Researcher: The target is a bacterial phospholipase/carboxylesterase/thioesterase domain-containing protein.

Target sequence: MCEGLAGACAQDQVRAGEWTRMRQPRERHMIRFMALTALAIGLGAGAASAQKVADLGFSGMDPKSGKAPKQVVIFFHGYTQRGMAMKPLADTLAKRLPDAAFIFNDGPLTQGDGKSWYVLRGEDPDNTKSAVKKLAVDTVTKASEGLKVPHDKIVVVGFSQGGGVAFDAGSCSAPDVKAVVSLAGILANGDCTKEASGKPAEVLIVHNDGDPTVKADRIQAFQEQLKKDGYESKLETVAGTSHWPAPEGLIKAQDFIVAQLGG

Starting minibinder sequence: METAKERILKILKEKYKEKYGGDFSDEEMLEVYKSFGGIEFLDMFLFTEEEAKEFIRENREDLEELMEKNELSEDMKEYIRKVLEE

A model of the two together, with the target as the first chain:
Amino acid sequence: MCEGLAGACAQDQVRAGEWTRMRQPRERHMIRFMALTALAIGLGAGAASAQKVADLGFSGMDPKSGKAPKQVVIFFHGYTQRGMAMKPLADTLAKRLPDAAFIFNDGPLTQGDGKSWYVLRGEDPDNTKSAVKKLAVDTVTKASEGLKVPHDKIVVVGFSQGGGVAFDAGSCSAPDVKAVVSLAGILANGDCTKEASGKPAEVLIVHNDGDPTVKADRIQAFQEQLKKDGYESKLETVAGTSHWPAPEGLIKAQDFIVAQLGG
Amino acid sequence: METAKERILKILKEKYKEKYGGDFSDEEMLEVYKSFGGIEFLDMFLFTEEEAKEFIRENREDLEELMEKNELSEDMKEYIRKVLEE
């Protein structure tokens, strides 16, 4: 289980009380349940042997091979979505990475009938961003330790606001994972506080040129900021008019992930 | 006998498996559907726009039943009505 901040995010993924007072601009989803008592607790009492994803209190998929995982792919969904929004990507990847585990937790904040990682506007967005950085880093740490998969066999993937969370979890605010994939996302604050260590994660950004939510200039600004902060990144822009990546963009993301994890 | 909901979910699960190779329980399929706001799930994620319109027309009676029972989002109801009025 997350420990640490009283009432923040550390206790579990289903605590929503402290953040429910935050305003949100929109919600449309009608889902009521699931509480992950995502009792992803890694504190010493437990035997943190190589376990199933659910035994760590995570939502996700164990390796299709039935063997101990050799890689992990961790997903961060978009604003007002749920972790299940990322399952289609995990299903497709599982066919190519039969030894990988996949994690797609819900964000800690309730937004309408869905979840989010931080609020976009409202009373205290900076505090929610700080809390989510810790939660995201802790998620990678717990997955690595609990599944016995080193950081250089982990890829983090985020959609929209989840893209900034993935970057925080996998590179910007933490020891580098193998790679970070941002699907139409940007940094939450538009900057990055690099933690110097080892080899930087490889960064892929996927974007539809007609994305009505995150315009091309914001993606270019993100890439420029990464470069100023010492990160190299690859941008794959494809034709599309939705916020969710077009099929060609999803294929490019999958090919990149498989190449990074060594097939 | 299958309900309208069961018939619709079966079609969506078969299309999903064809496209992505995964399996779902009914509850998981509904979670994925709702996670994308319904319309994007049909139009971009699961079907092309023309396939979505065809799906709606071919399953009109079941979808109208689900709309009447308030088992679809308001955005999805509005989209279905628009397609059926064409």
């Amino acid at each position: 289980m997350c420990e640490g901040l009283a009432g923040a995010c550390a206790q579990d993924q289903v605590r929503a009380g402290e953040w429910t007072r935050m305003r949100q601009p929109r919600e449309r989803h009608m889902i009521r349940f699931m509480a992950l008592t995502a009792l992803a607790i890694g504190l010493g009492a437990g035997a943190a042997s190589a376990q199933k994803v659910a035994d760590l209190g995570f939502s996700g998929m164990d390796p299709k091979s039935g063997k101990a995982p050799k890689q992990v792919v961790i997903f961060f969904h978009g604003y007002t979505q749920r972790g299940m929004a990322m399952k289609p990507l995990a299903d497709t990847l599982a066919k190519r990475l039969p030894d990988a585990a996949f994690i797609f937790n819900d964000g800690p904040l309730t937004q309408g009938d869905g979840k989010s990682w931080y609020v976009l506007r409202g009373e205290d967005p900076d505090n929610t961003k700080s809390a989510v950085k810790k939660l995201a880093v802790d998620t990678v740490t717990k997955a690595s330790e609990g599944l016995k998969v080193p950081h250089d066999k982990i890829v983090v993937v985020g959609f929209s606001q989840g893209g900034g969370v993935a970057f925080d979890a996998g590179s910007c605010s933490a020891p580098d994972v193998k790679a970070v994939v941002s699907l139409a996302g940007i940094l939450a604050n538009g900057d990055c506080t690099k933690e110097a260590s080892g080899k930087p994660a490889e960064v892929l950004i996927v974007h539809n040129d007609g994305d009505p939510t995150v315009k091309a200039d914001r993606i270019q600004a993100f890439q420029e900021q990464l470069k100023k902060d010492g990160y190299e990144s690859k941008l794959e822009t494809v034709a599309g008019t939705s916020h969710w990546p077009a099929p060609e963009g999803l294929i490019k993301a999958q090919d990149f992930i498989v190449a990074q994890l060594g097939g | 006998m299958e309900t309208a909901k069961e018939r619709i979910l079966k079609i969506l699960k078969e299309k999903y498996k064809e496209k992505y190779g995964g399996d779902f329980s009914d509850e998981e399929m509904l979670e994925v559907y709702k996670s994308f706001g319904g319309i994007e799930f049909l139009d971009m994620f699961l079907f092309t726009e023309e396939e979505a319109k065809e799906f709606i027309r071919e399953n009109r009676e079941d979808l109208e039943e689900l709309m009447e029972k308030n088992e679809l989002s308001e955005d999805m109801k509005e989209y279905i009505r628009k397609v059926l009025e064409e």

Modeller: The structures here are computed, and every binding outcome is inferred from them rather than measured.

Researcher: What comes of changing the binder's F to Y at position 24 and F to H at position 36?

Modeller: Predicted binding is reduced, so the starting sequence remains the working design. F24, in a loop, lies against the target's M84 and K87, and F36, in helix 2, against its A85 and W244. The mutant cannot be placed reliably. More polar rings may suit these largely nonpolar contacts poorly, but neither replacement can be blamed alone.

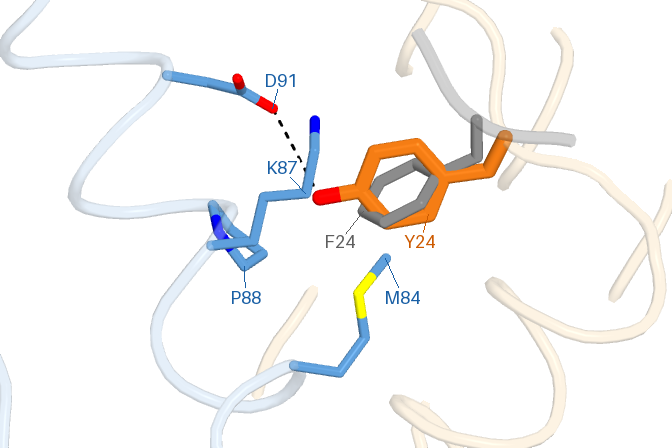
F to Y at position 24, with the old side chain in gray, the new one in orange and target residues M84, K87, P88 and D91 in blue. These views use one predicted model apiece and draw its polar contacts as dashes; the text goes by what most predictions agree on, which may be fewer bonds.

Researcher: And I to K at position 39, E to F at position 40 and I to V at position 56?

Modeller: This mutant ranks higher and becomes the working design. E40, in helix 3, only grazes the target's S242, H243 and W244, and F40 makes no lasting contact. Neither do positions 39 and 56, before or after, so the contacts leave the gain unexplained.

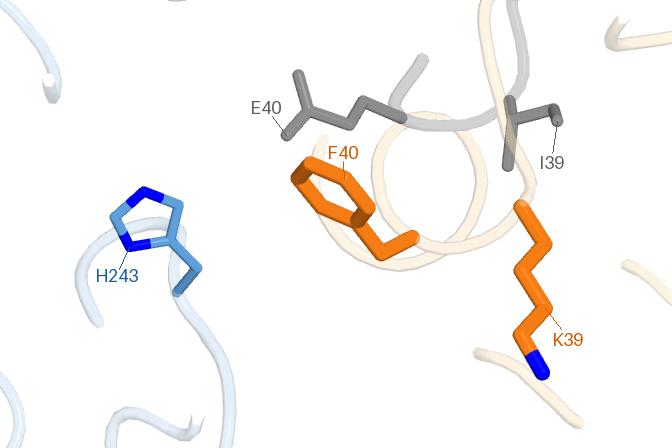
E to F at position 40 and I to K at position 39, with target H243 and the old binder overlaid on the new pose.

Researcher: What about E to Y at position 27, in helix 2?

Modeller: Predicted binding is weaker, and E27 stays. The glutamate has no regular partner, whereas the tyrosine meets the target's M22. The binder shifts, bringing its S35 against target Q81 but breaking the backbone hydrogen bond between its Y20 and target K95. The new contacts may not repay the rearrangement.

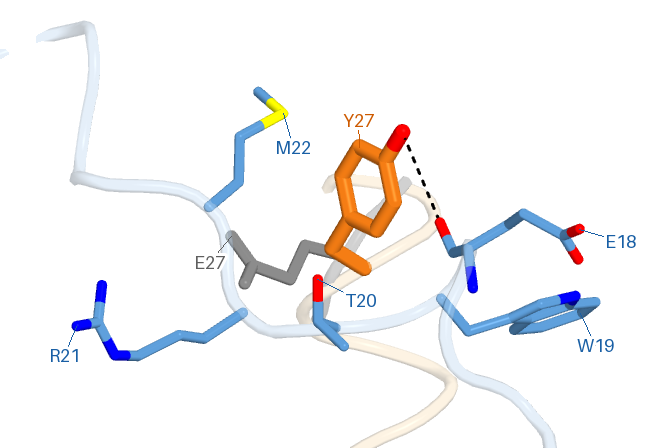
E to Y at position 27, with target W19, R21 and M22 and the old binder overlaid on the new pose.

Researcher: Further along that helix, how does K to I at position 34 fare?

Modeller: It ranks lower and is dropped. The lysine just brushes the target's D113, while the isoleucine rests against it, and binder S35 gains contacts with target Q81 and R82. One possible cost is putting a nonpolar group beside a carboxylate in place of a positive charge.

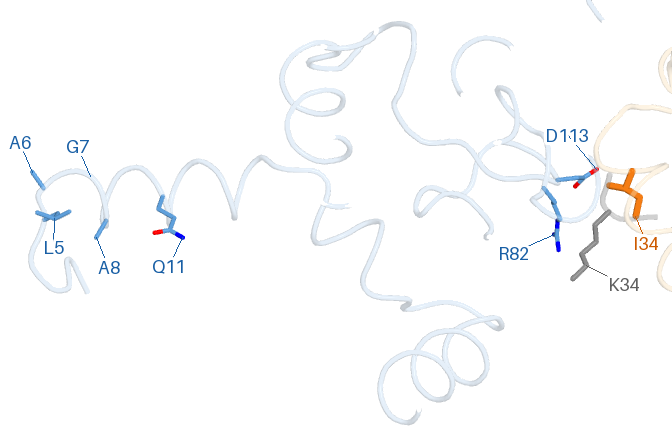
K to I at position 34, with target residues including R82 and D113.

Researcher: And its neighbour, Y to F at position 33?

Modeller: Predicted binding is reduced, so Y33 is kept. Neither ring holds a contact with the target, and binder F40 actually gains packing against target Q81 and F159. The contacts do not show why losing the hydroxyl hurts.

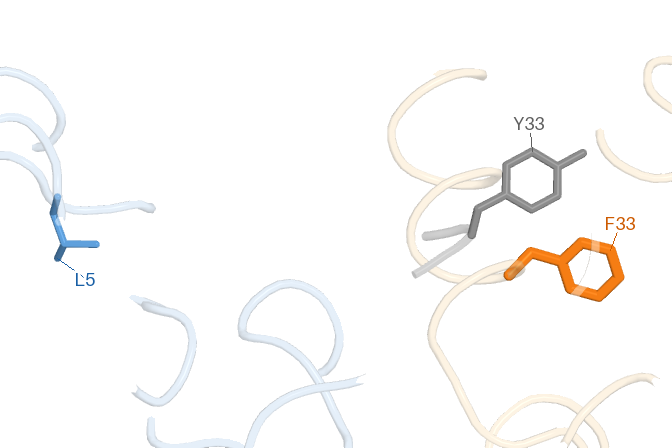
Y to F at position 33, with target L5.

Researcher: What does D to S at position 75, in helix 5, do?

Modeller: Predicted binding is essentially unchanged, and the working design keeps D75. The aspartate has no stable partner, while the serine forms a hydrogen bond to target D12 in a shifted pose that also sets binder S35 against target Q81. An extra hydrogen bond need not help, perhaps because both groups give up bonds to water.

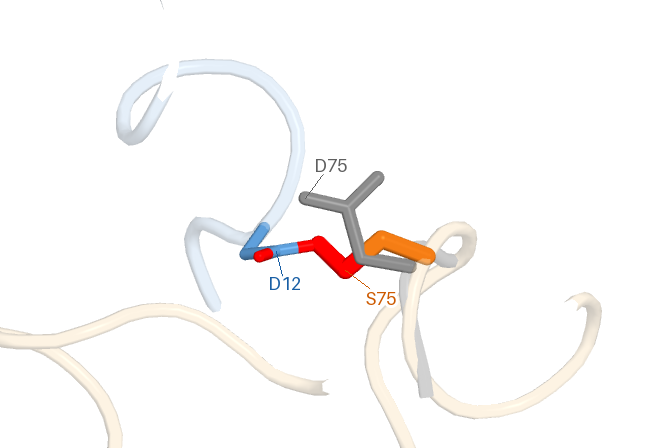
D to S at position 75, with target D12 and the old binder overlaid on the new pose.

Researcher: How about S to E at position 35 with M to D at position 44?

Modeller: The pair ranks lower and is set aside. S35, in helix 2, lightly touches the target's R82, M84 and A85, and M44, in helix 3, sits against its S242 and W244. The mutant has no dependable pose. Carboxylates are costly to shield from water, which could count against either replacement on this surface.

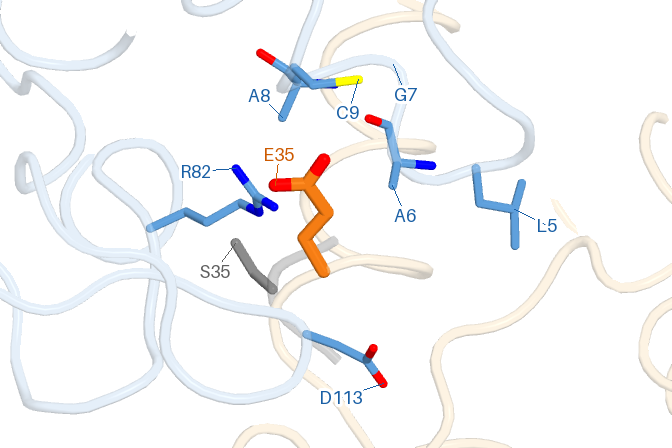
S to E at position 35, with target C9, R82 and D113 and the mutant overlaid on the earlier pose.

Researcher: And K to Q at position 34 with D to R at position 75?

Modeller: This mutant ranks about level, so neither replacement is adopted. Q34 gives up the lysine's faint contact with target D113, and as the binder moves, the previously unengaged position 75 forms a salt bridge to that same aspartate. The effects may cancel, or both may be small.

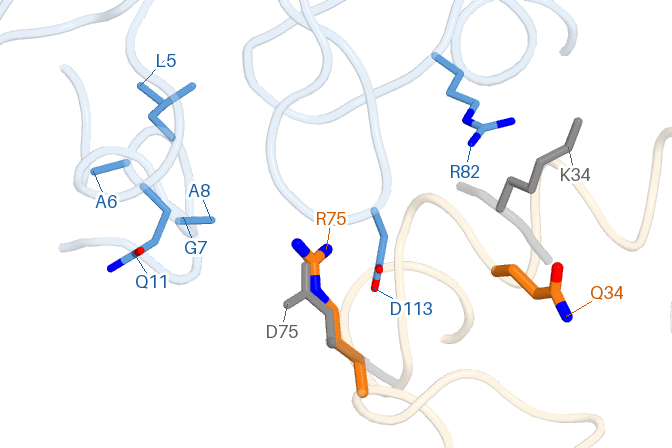
K to Q at position 34 and D to R at position 75, with target Q11, R82 and D113.

Researcher: What follows from Y to R at position 16 and E to D at position 28?

Modeller: Predicted binding is far weaker, and both are discarded. Y16, in helix 1, lies against the target's P88 and D91 and hydrogen-bonds to D91, while E28, in helix 2, leans on target M84. No reliable placement emerges for the mutant. Arginine could in principle pair with D91, but it lacks an aromatic face for the proline, and aspartate has less reach than glutamate. Either loss might be responsible.

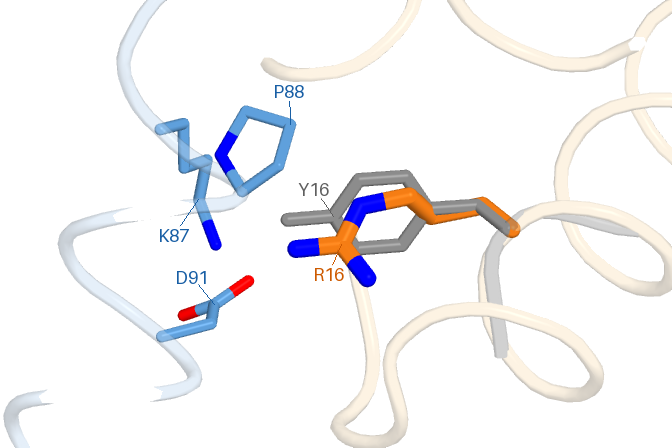
Y to R at position 16, with target K87, P88 and D91 and the mutant overlaid on the earlier pose.

Researcher: Suppose E to Y at position 27 comes with L to G at position 30 and F to K at position 40?

Modeller: That ranks lower, leaving the working design as it is. None of the three original residues holds on to the target, and the mutant's pose is uncertain. Y27 is already unfavorable alone, and glycine may loosen helix 2, but the contributions cannot be separated.

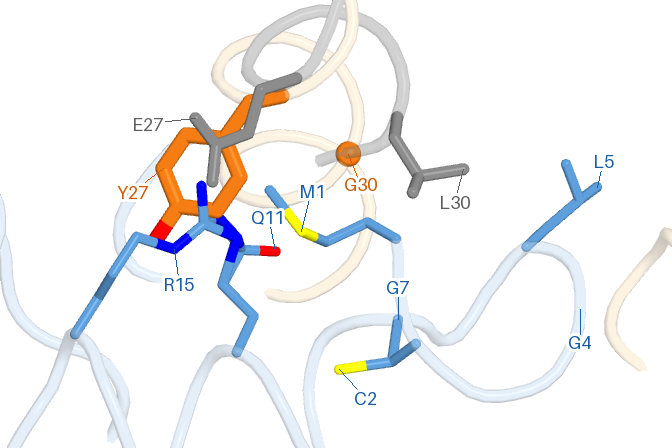
E to Y at position 27 and L to G at position 30, with target M1, L5 and Q11 and the mutant overlaid on the earlier pose.

Researcher: What of K to R at position 34 with F to Y at position 47?

Modeller: Predicted binding is greatly improved, and both enter the working design. R34 settles against target D113, which the lysine only skims. In the loop after helix 3, F47 has no consistent contact, but Y47 reaches the target's S242, A246 and P247. The pose shifts, and binder V32, S35 and F40 meet target A85, Q81 and F159 respectively, though binder Y20 loses its backbone bond to target K95. Broader contact plausibly explains the gain, with neither replacement earning sole credit.

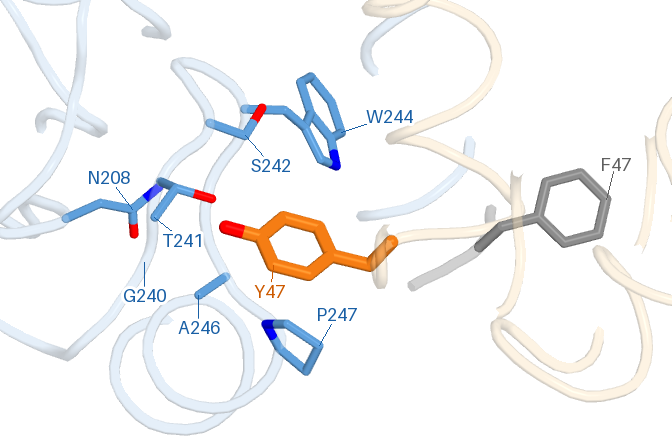
F to Y at position 47, with target S242, A246 and P247 and the old binder overlaid on the new pose.

Researcher: How does V to M at position 32, in helix 2, compare?

Modeller: It ranks lower, so V32 remains. Both side chains contact the target's M84 and A85, but with methionine, binder S35 parts from target Q81. The longer, more flexible chain finds no new partner and may crowd a spot that valine already fills.

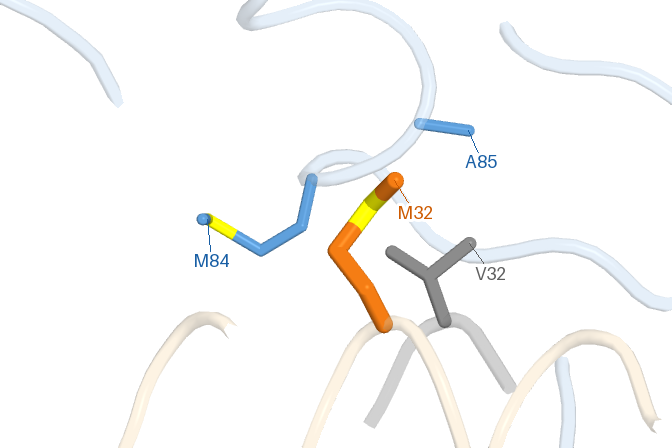
V to M at position 32, with target M84 and A85.

Researcher: And L to Q at position 46, in the loop after helix 3?

Modeller: Predicted binding is stronger, making this the working design. Leucine has no persistent contact, whereas glutamine hydrogen-bonds to the backbone of target P245 and rests on P247. A proline's backbone carbonyl is a natural partner for an amide, which may account for the gain. As the pose adjusts, binder S35 bonds to the backbone of target R82, and binder F36 and D43 close on target W244. In exchange, binder V32, F36 and F40 leave target A85, Q81 and F159 respectively.

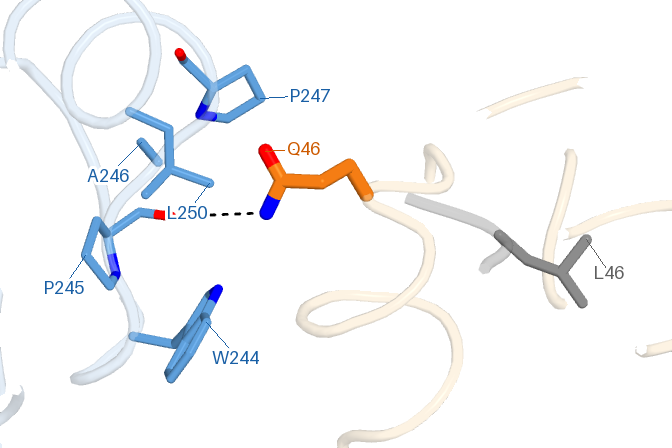
L to Q at position 46, with target W244, P245 and P247 and the old binder overlaid on the new pose.

Researcher: What happens with D to E at position 43, in helix 3?

Modeller: Predicted binding is sharply reduced, and D43 is retained. Aspartate hydrogen-bonds to the target's S242 and lies against its W244, while glutamate merely contacts S242. Binder F36 also loses target W244, and binder S35 its bond to target R82, although binder F40 picks up target F159 and W244. Since the charge is the same, the extra methylene probably spoils the geometry.

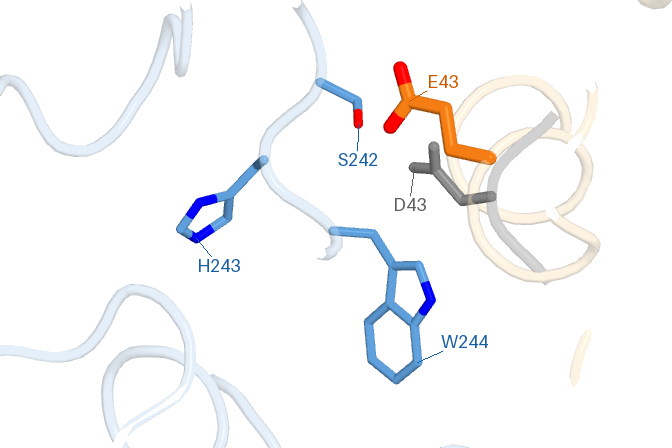
D to E at position 43, with target S242, H243 and W244.

Researcher: And Y to K at position 20 together with Q to A at position 46?

Modeller: The mutant ranks far lower and is not carried forward. Y20, in helix 1, covers target P88 and, in the working design, again has its backbone bond to target K95. K20 instead hydrogen-bonds to target T92 in an altered pose, and A46 loses the hold on target P245 and P247. Giving up contacts on both target patches probably outweighs new ones, such as binder F24 against target P88.

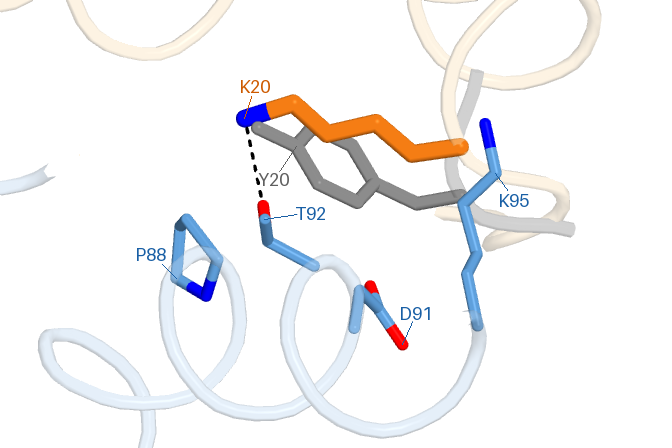
Y to K at position 20, with target P88, T92 and K95 and the old binder overlaid on the new pose.

Researcher: How do V to S at position 32 and F to Y at position 36 do?

Modeller: Predicted binding is much weaker, so the working design stands. Serine hardly reaches target M84, where valine sits snugly. Y36 keeps target A85, bonds to its backbone and adds Q81, but leaves W244. The binder moves, its D43 losing target S242 and W244 and its S35 the bond to target R82. The new hydrogen bond seems a poor trade, though either replacement could drive the loss.

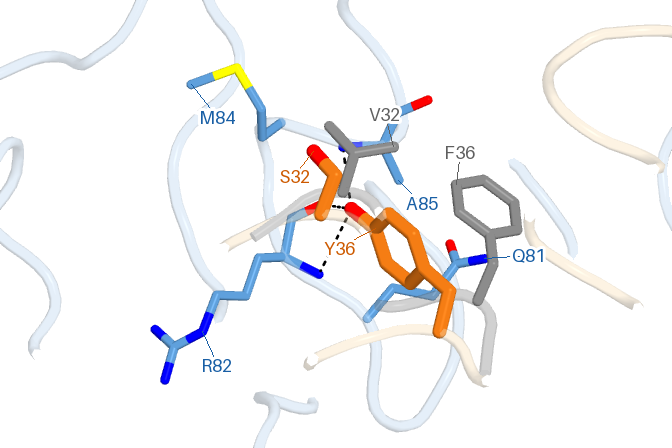
F to Y at position 36 and V to S at position 32, with target Q81, M84 and A85 and the old binder overlaid on the new pose.

Researcher: What about E to Q at position 31 with F to M at position 36?

Modeller: This ranks far lower, and neither is kept. E31, in helix 2, forms a salt bridge with target R82 and touches M84, whereas neutral Q31 only lies against R82. M36 contacts target Q81 in place of A85 and W244. Binder M44 gains target W244, but binder S35 and D43 again lose their hydrogen bonds. Both the missing charge and the missing ring may matter.

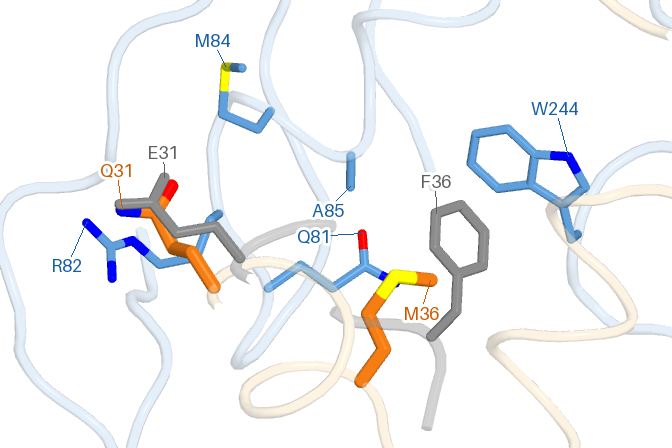
F to M at position 36 and E to Q at position 31, with target Q81, R82, M84, A85 and W244.

Researcher: Which design is best overall?

Modeller: The working design that carries R34, K39, F40, Q46, Y47 and V56. It ranks far higher than the start, and its interface is predicted with confidence.

Final sequence: METAKERILKILKEKYKEKYGGDFSDEEMLEVYRSFGGKFFLDMFQYTEEEAKEFVRENREDLEELMEKNELSEDMKEYIRKVLEE

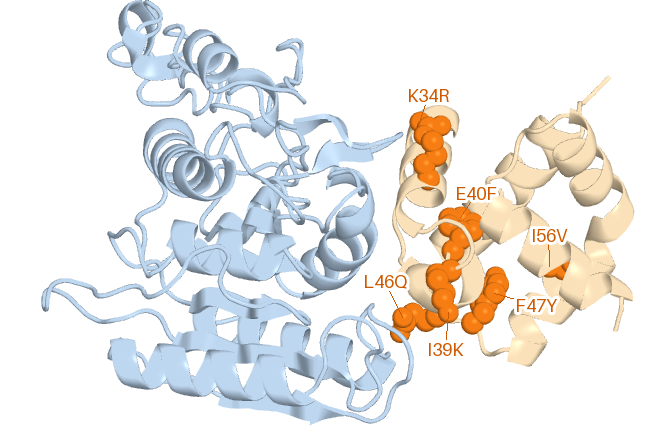
The whole final complex, with the target in pale blue, the binder in pale orange and side chains that differ from the start as orange spheres.

Researcher: So what does this target want from a binder?

Modeller: The predictions favor covering two patches. On the target's stretch from Q81 to K95, they favor aromatic binder residues, with Y16 and Y20 over P88, Y16 bonding to D91, and F24 against M84 and K87. The binder's E28 and compact V32 also cover target M84, while its acidic E31 and small S35 engage target R82. The binder's F36 links target A85 to W244 in the second patch, where the preference is for a short acid at binder position 43, bonding to target S242, and an amide at 46, bonding to the backbone of target P245. Binder R34 and Y47 are favored as a pair, although neither is among the final design's main contacts.

The predictions disfavor lengthening the binder's V32 to methionine or D43 to glutamate, isoleucine at 34, tyrosine at 27 and phenylalanine at 33. With less certainty, because those replacements come in combinations, they also argue against replacing the rings at 16, 20, 24 and 36 or adding acids at 35 and 44. A new contact alone is a poor guide, as several mutants gain one and still rank lower.